A nanobody against ribosome-binding factor A

An arginine stands out from one helix of ribosome-binding factor A, offering a long stalk to pack against and a charged tip for hydrogen bonds. The target here came from the Terrabacteria group, and the binder was a 122-residue nanobody. Every structure and binding verdict was computed, not measured.

Target: MKPKQAEIAVARTLTAAIAELKDPRVPLIVTVERVQISPDLTQAKVFVSSLGEVAPLLEALQHARGHLQREVARALNLRRTPVLEFLEAGQSPFA

Starting nanobody: QVQLVESGGGSVQAGGSLRLSCAASGSVFNILVMGWYRQAPGKQRELVAAIKRSGTTYYADFVKGRFTISRDNAKNTVYLQMNSLKPEDTAVYYCKAYSLSSSEGPIEATYWGQGTQVTVSS

The two are predicted to dock like this:
């Protein structure tokens, strides 16, 4: 799998998985703005945004990190679960 | 790729009830959130209620327990039960869907219904 294809697949997988989280710190809509994945697919930086405060969102994503990593590994059919780092991307408008 | 059809609008006296429906078709598996927005004349469109695919709900503060959003998964239909209606609830109500899109374009897409009029008279 080429790195660009992996970044798109991670972004799509996380968009869906984050939407399924029940943690009240996760707002109604969370945008995965971009993903930067290592060439060996072992690490990924995930840049997220929302209309609400980003700090509670990042705390919730860190709490769910193991689950989200397993979802990515399953979706990409990876032998090893990639390590995810969640970062603030900046402003992202959505009502 | 996703089509939304609203129904259930109409006229009602203050204190009455209406139930809005939004039937989704097309790539319904990709839908992550569905919800209702409203727009009164001269006002901006505002979120009323939303339901995630997980079943988690959100309500705007002005709803104050008067409206309930629900989903019938077998029919791919979302409902807005509107009770204790007030004249200030008069608006066009729009269904909105937030979904995943194709892998080569933007990750997400937004779809709107055509709107259904709700009129509440004193």

Numbering is sequential along each chain, with no antibody scheme. Initially, CDR3 lay against the target's helix at A11, R12 and T15, and reached its loop residue I29. CDR1 covered target A16 and A19, CDR2 met target E20, and both closed around target L28. Each mutant was made from the best nanobody so far, the working design.

The first mutant changed R to S at position 53, K to R at 96, S to F at 101 and I to F at 107, and the predicted binding call was a large loss. Binder R53 had formed a salt bridge with target E20, while binder S101 and I107 met target R12. No reliable pose emerged, perhaps because the bridge was gone and the new rings crowded the helix.

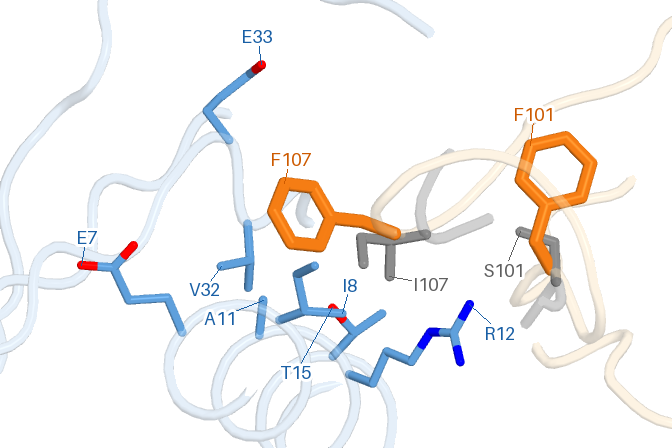
I to F at 107 and S to F at 101 near target A11, R12 and T15, with old side chains gray, new ones orange and target residues blue. The close-ups each come from a single predicted structure, whose polar contacts are dashed; the description keeps to bonds found in a majority of the models.

Changing S to M at position 54, T to I at 56, Y to R at 98 and I to R at 107 gave a binder predicted to be far looser. Binder Y98 had rested on target I29, and binder I107 on the helix. The mutant could not be placed confidently; charged arginines plausibly suited these packing sites poorly.

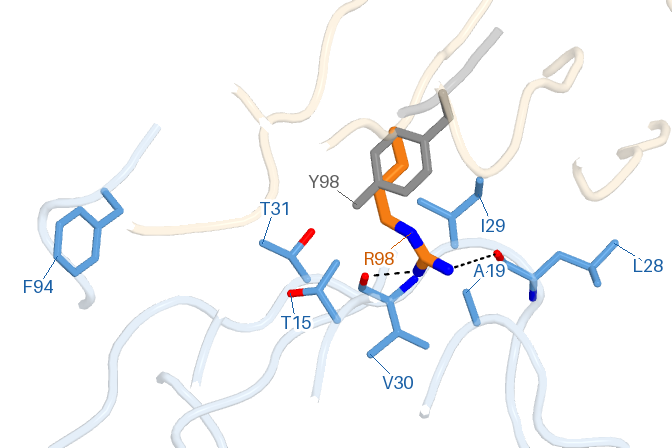
Y to R at 98 near target T15, I29 and V30.

With S to I at position 54, Y to F at 98, E to P at 104 and P to W at 106, predicted binding rose sharply. Binder I54 lost a backbone hydrogen bond to target E20 but lay against both E20 and K22, and binder F98 touched target T15 as well as I29. Binder P104 grazed the helix, and the backbone of W106 bonded to target R12. Elsewhere, binder K52 bonded to the backbone of target A19 and binder L100 reached target R12, though binder I107 left target T15. Moving the proline may have reshaped CDR3, but no change was isolated. All four entered the working design.

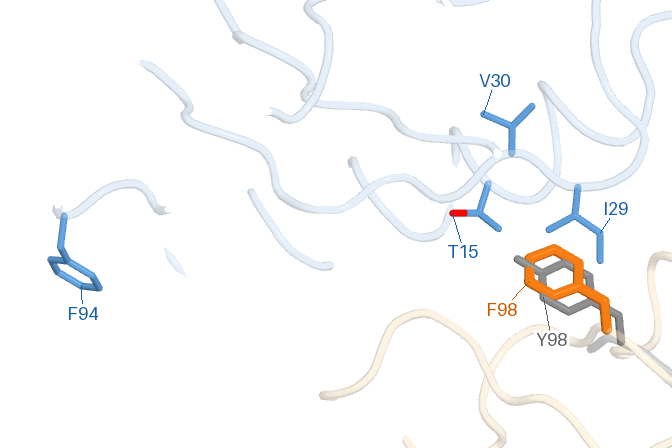
Y to F at 98 near target T15 and I29.

Against this working design, V to P at position 33 with L to A at 100 was computed to be much weaker. Binder V33 had touched target L28, and binder L100 had covered target R12 and T15. No dependable pose remained. Proline may have distorted CDR1, and alanine lacks leucine's reach.

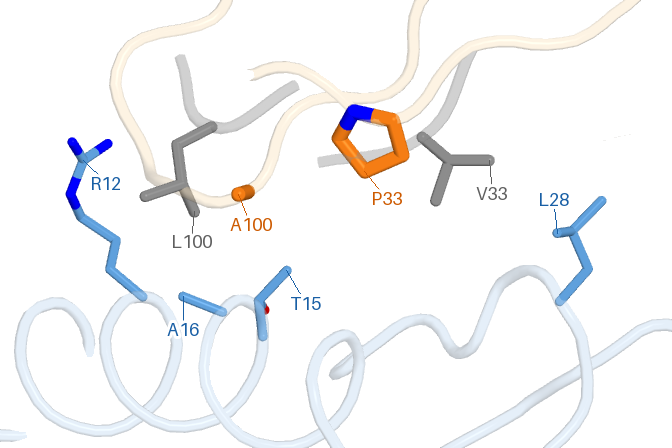
L to A at 100 and V to P at 33, laid onto the earlier pose, near target R12, T15 and L28.

In predicted binding, Y to M at position 58 with L to A at 100 was a long step backward, leaving no convincing complex. Binder Y58 had only brushed target L28, so suspicion fell again on shortening binder L100, although that was never tried alone.

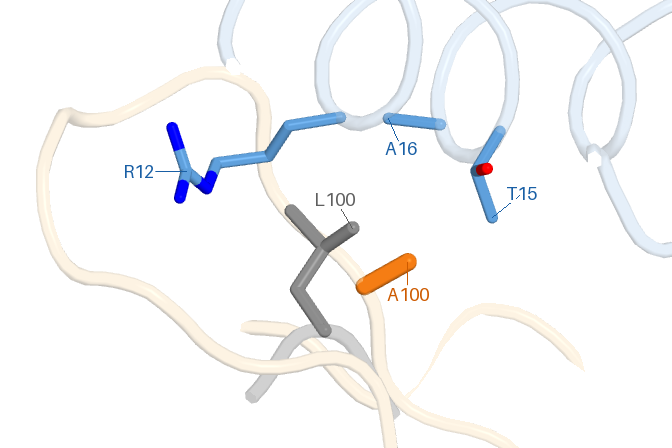
L to A at 100 near target R12, T15 and A16.

With A to L at position 50 and G to A at 105, the nanobody was expected to bind far less avidly. Binder A50 had sat against target L28, while binder G105 skimmed target I8. The new placement was uncertain, but leucine may have overfilled the space beside the target's loop.

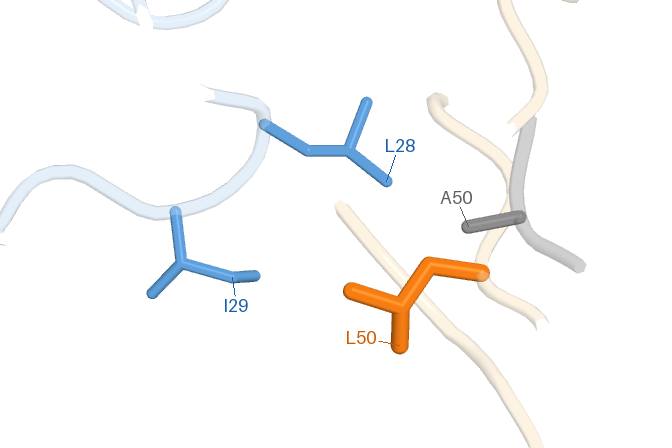
A to L at 50 near target L28 and I29.

The computed call for L to I at position 32 with F to L at 98 was a heavy loss. Binder L32 had spanned target T15, A16 and A19, and binder F98 had bridged target T15 and I29. Both replacements were hydrophobic, yet no firm pose survived, suggesting that shape mattered too.

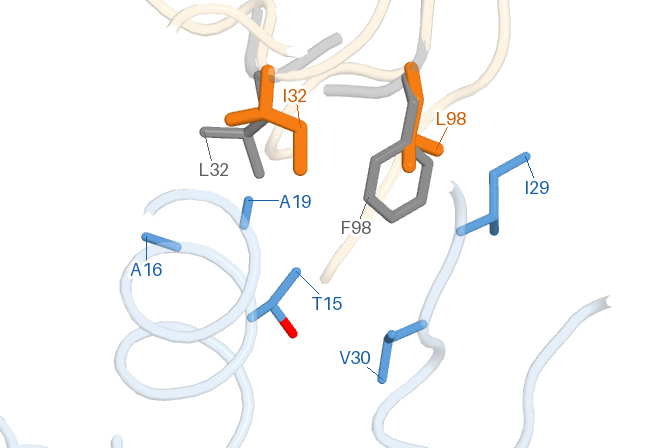
L to I at 32 and F to L at 98 near target T15, A19 and I29.

The mutant with V to I at position 33 and I to L at 107 was modelled as much looser. The old residues had met target L28 and target A11 and R12, respectively. The new ones could not be located reliably; an extra carbon or a shifted branch may have spoiled a close fit.

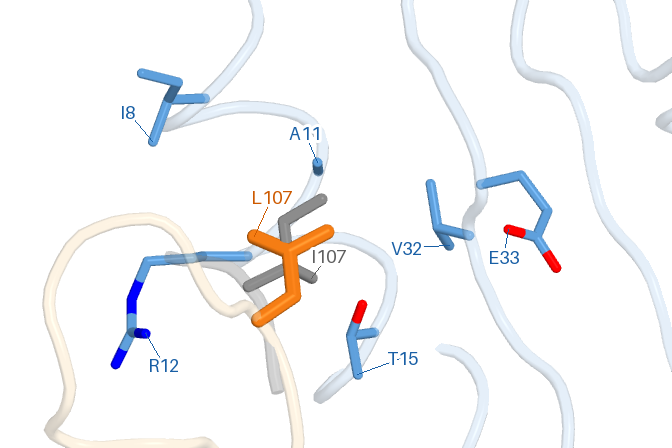
I to L at 107 near target A11, R12 and T15.

Given V to K at position 33 and K to M at 52, predicted binding dropped steeply, with no trustworthy pose. Both original residues had leaned on target L28. Methionine could not replace the hydrogen bond from binder K52 to target A19, and the new lysine probably put charge against a greasy surface.

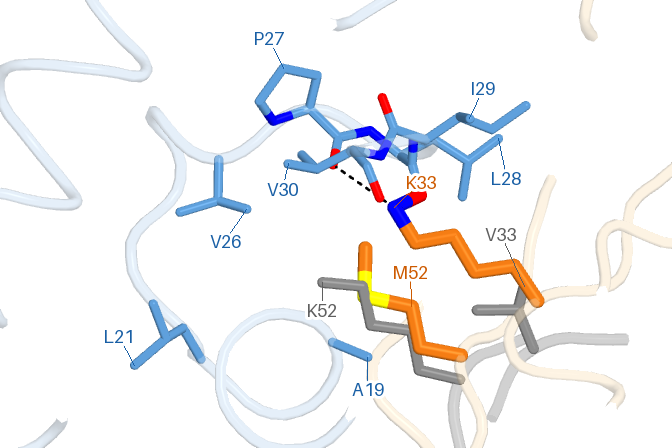
K to M at 52 and V to K at 33 near target A19, P27 and L28.

Compared with the working design, Y to W at position 58 with S to T at 101 was predicted to be far weaker. Binder Y58 had lightly touched target L28, and the backbone of binder S101 had bonded to target R12. The complex was unresolved, though either larger side chain might have disturbed its loop.

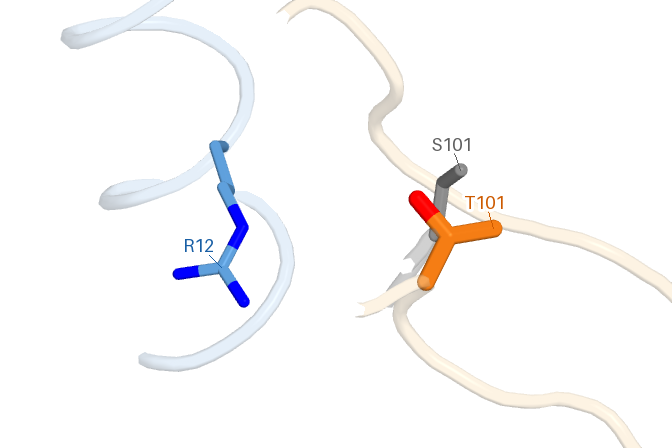
S to T at 101 beside target R12.

Changing L to G at position 32, A to I at 50, S to E at 103 and W to Q at 106 was a major setback in modelled binding, and no clear pose formed. Binder S103 and W106 had both been at target R12. Glycine removed the side chain covering target A16 and A19, and isoleucine may have crowded target L28.

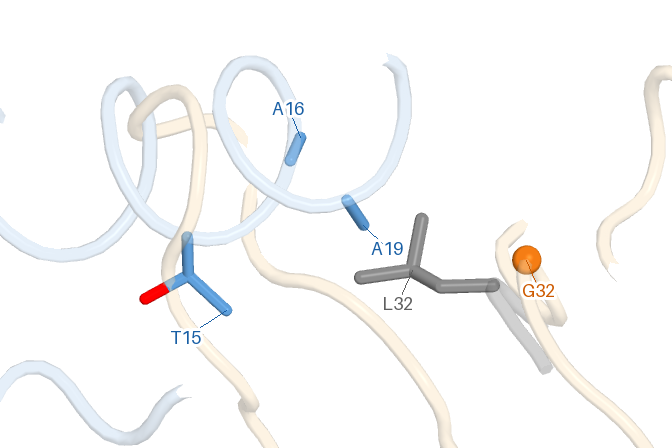
L to G at 32, laid onto the earlier pose, near target T15, A16 and A19.

With S to A at position 101 and G to S at 105, the nanobody was expected to bind more avidly. Binder A101 kept the backbone bond to target R12, which needed no hydroxyl, and binder S105 skimmed target I8 as glycine had. These contacts did not explain the gain. Both changes were carried forward.

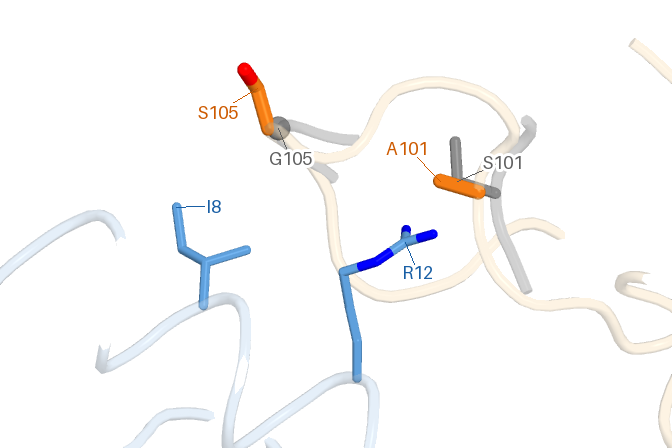
S to A at 101 and G to S at 105 near target I8 and R12.

For R to E at position 53, F to Y at 98, P to R at 104 and I to H at 107, the predicted call was a large loss, without a credible pose. Glutamate would face target E20 with like charge where a salt bridge had been. The other changes added polarity near the helix, including an arginine that target R12 might repel.

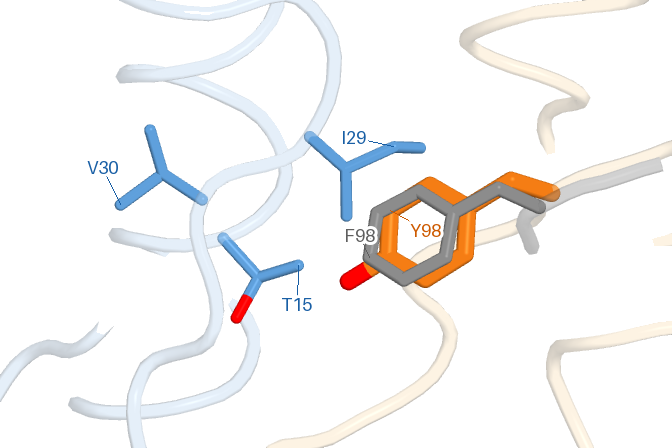
F to Y at 98, laid onto the earlier pose, near target T15, I29 and V30.

Changing S to R at position 103 and S to T at 105 left the binder far looser in the prediction. In the working design, the backbone of binder S103 bonded to target R12, and binder S105 brushed target I8. The mutant had no settled placement, possibly because of charge repulsion or a strained CDR3 turn.

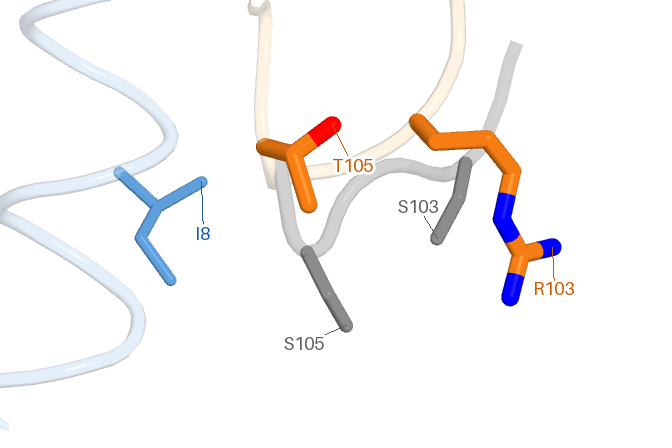
S to R at 103 and S to T at 105 near target I8.

Given Y to D at position 58 and F to Y at 98, computed binding dropped. Binder Y58 by then packed against target L28, which aspartate scarcely reached. Binder Y98 kept the ring's contacts with target T15 and I29 and added a hydrogen bond to the backbone of target V30. Lost packing, or the cost of burying a hydroxyl, may have outweighed that bond.

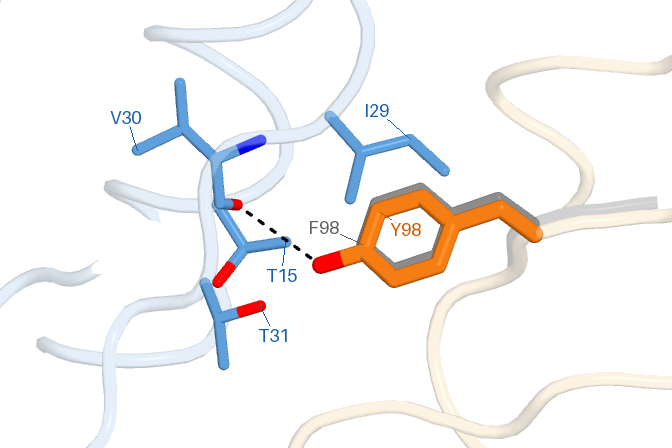
F to Y at 98 near target T15, I29 and V30.

Relative to the working design, L to R at position 32 with I to V at 107 was modelled as much weaker, and its pose was unreliable. Arginine probably suited the flat patch at target A16 and A19 poorly, while valine offered less surface to target A11 and R12.

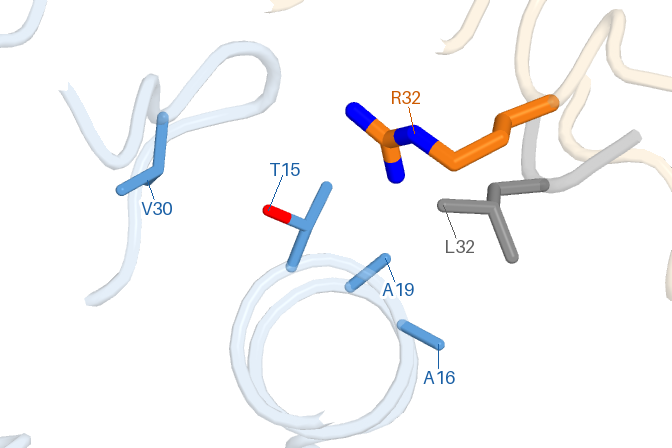
L to R at 32 near target T15, A16 and A19.

The mutant with F to L at position 98, S to Q at 103, P to Y at 104 and I to Q at 107 was a big step backward in predicted binding. It lost the ring on target T15 and I29, the proline's rigidity, and a hydrophobic partner for target A11 and R12. Any of these might explain why no definite pose appeared.

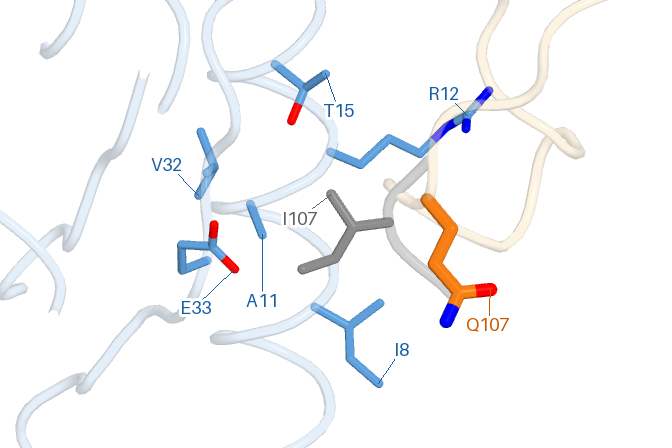
I to Q at 107 near target A11, R12 and T15.

With S to D at position 103 and E to Q at 108, the nanobody was expected to bind more avidly. Binder D103 lost the backbone bond to target R12 and only grazed it, while binder Q108 added a light touch on target T15 to those on T31 and V32. Such faint contacts explained little, though aspartate may have attracted the arginine from a distance. Both changes were kept.

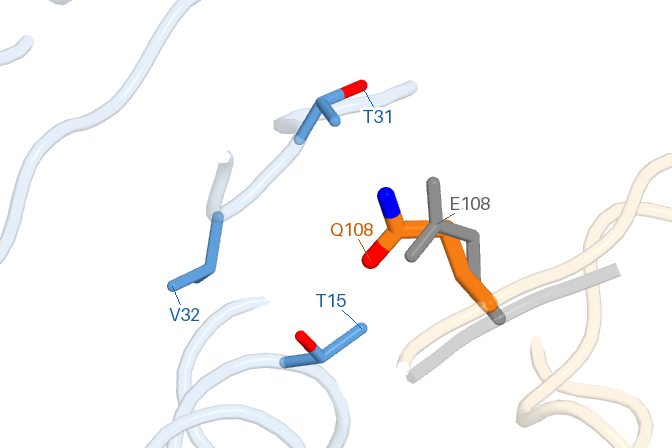
E to Q at 108 near target T15, T31 and V32.

That mutant was the best overall, with a confidently modelled interface and predicted binding far better than at the start. It carried I54, F98, A101, D103, P104, S105, W106 and Q108.

Final nanobody: QVQLVESGGGSVQAGGSLRLSCAASGSVFNILVMGWYRQAPGKQRELVAAIKRIGTTYYADFVKGRFTISRDNAKNTVYLQMNSLKPEDTAVYYCKAFSLASDPSWIQATYWGQGTQVTVSS

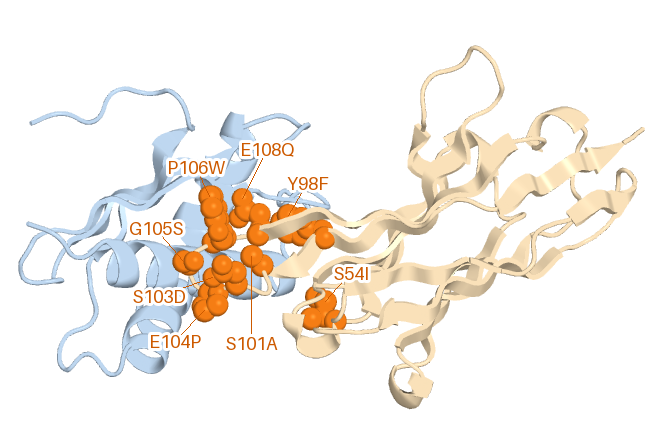
The whole final complex, with the target pale blue, the binder pale orange and side chains that differ from the start as orange spheres.

The predictions favored closely fitted hydrophobic side chains along the target's helix: binder L32 over target T15, A16 and A19, binder F98 between target T15 and I29, and binder L100 and I107 against target R12. Around target L28 they favored compact binder V33 and A50, with Y58 alongside. Binder K52 supplied a hydrogen bond to the target's backbone, and binder R53 paired with target E20, beside the packing of binder I54. In CDR3, the preferred loop offered target R12 backbone bonds from positions 101 and 106, with small residues at 101 and 105.

Because changes always came in groups, these preferences remain inferences. The predictions argued against bulk at binder positions 50 and 101, charge at the hydrophobic sites, shortening L100 and giving up the salt bridge. Even mutants with conservative swaps at 32, 33, 98 or 107 could fare badly, so matching the target's shape appeared to matter as well as matching its chemistry.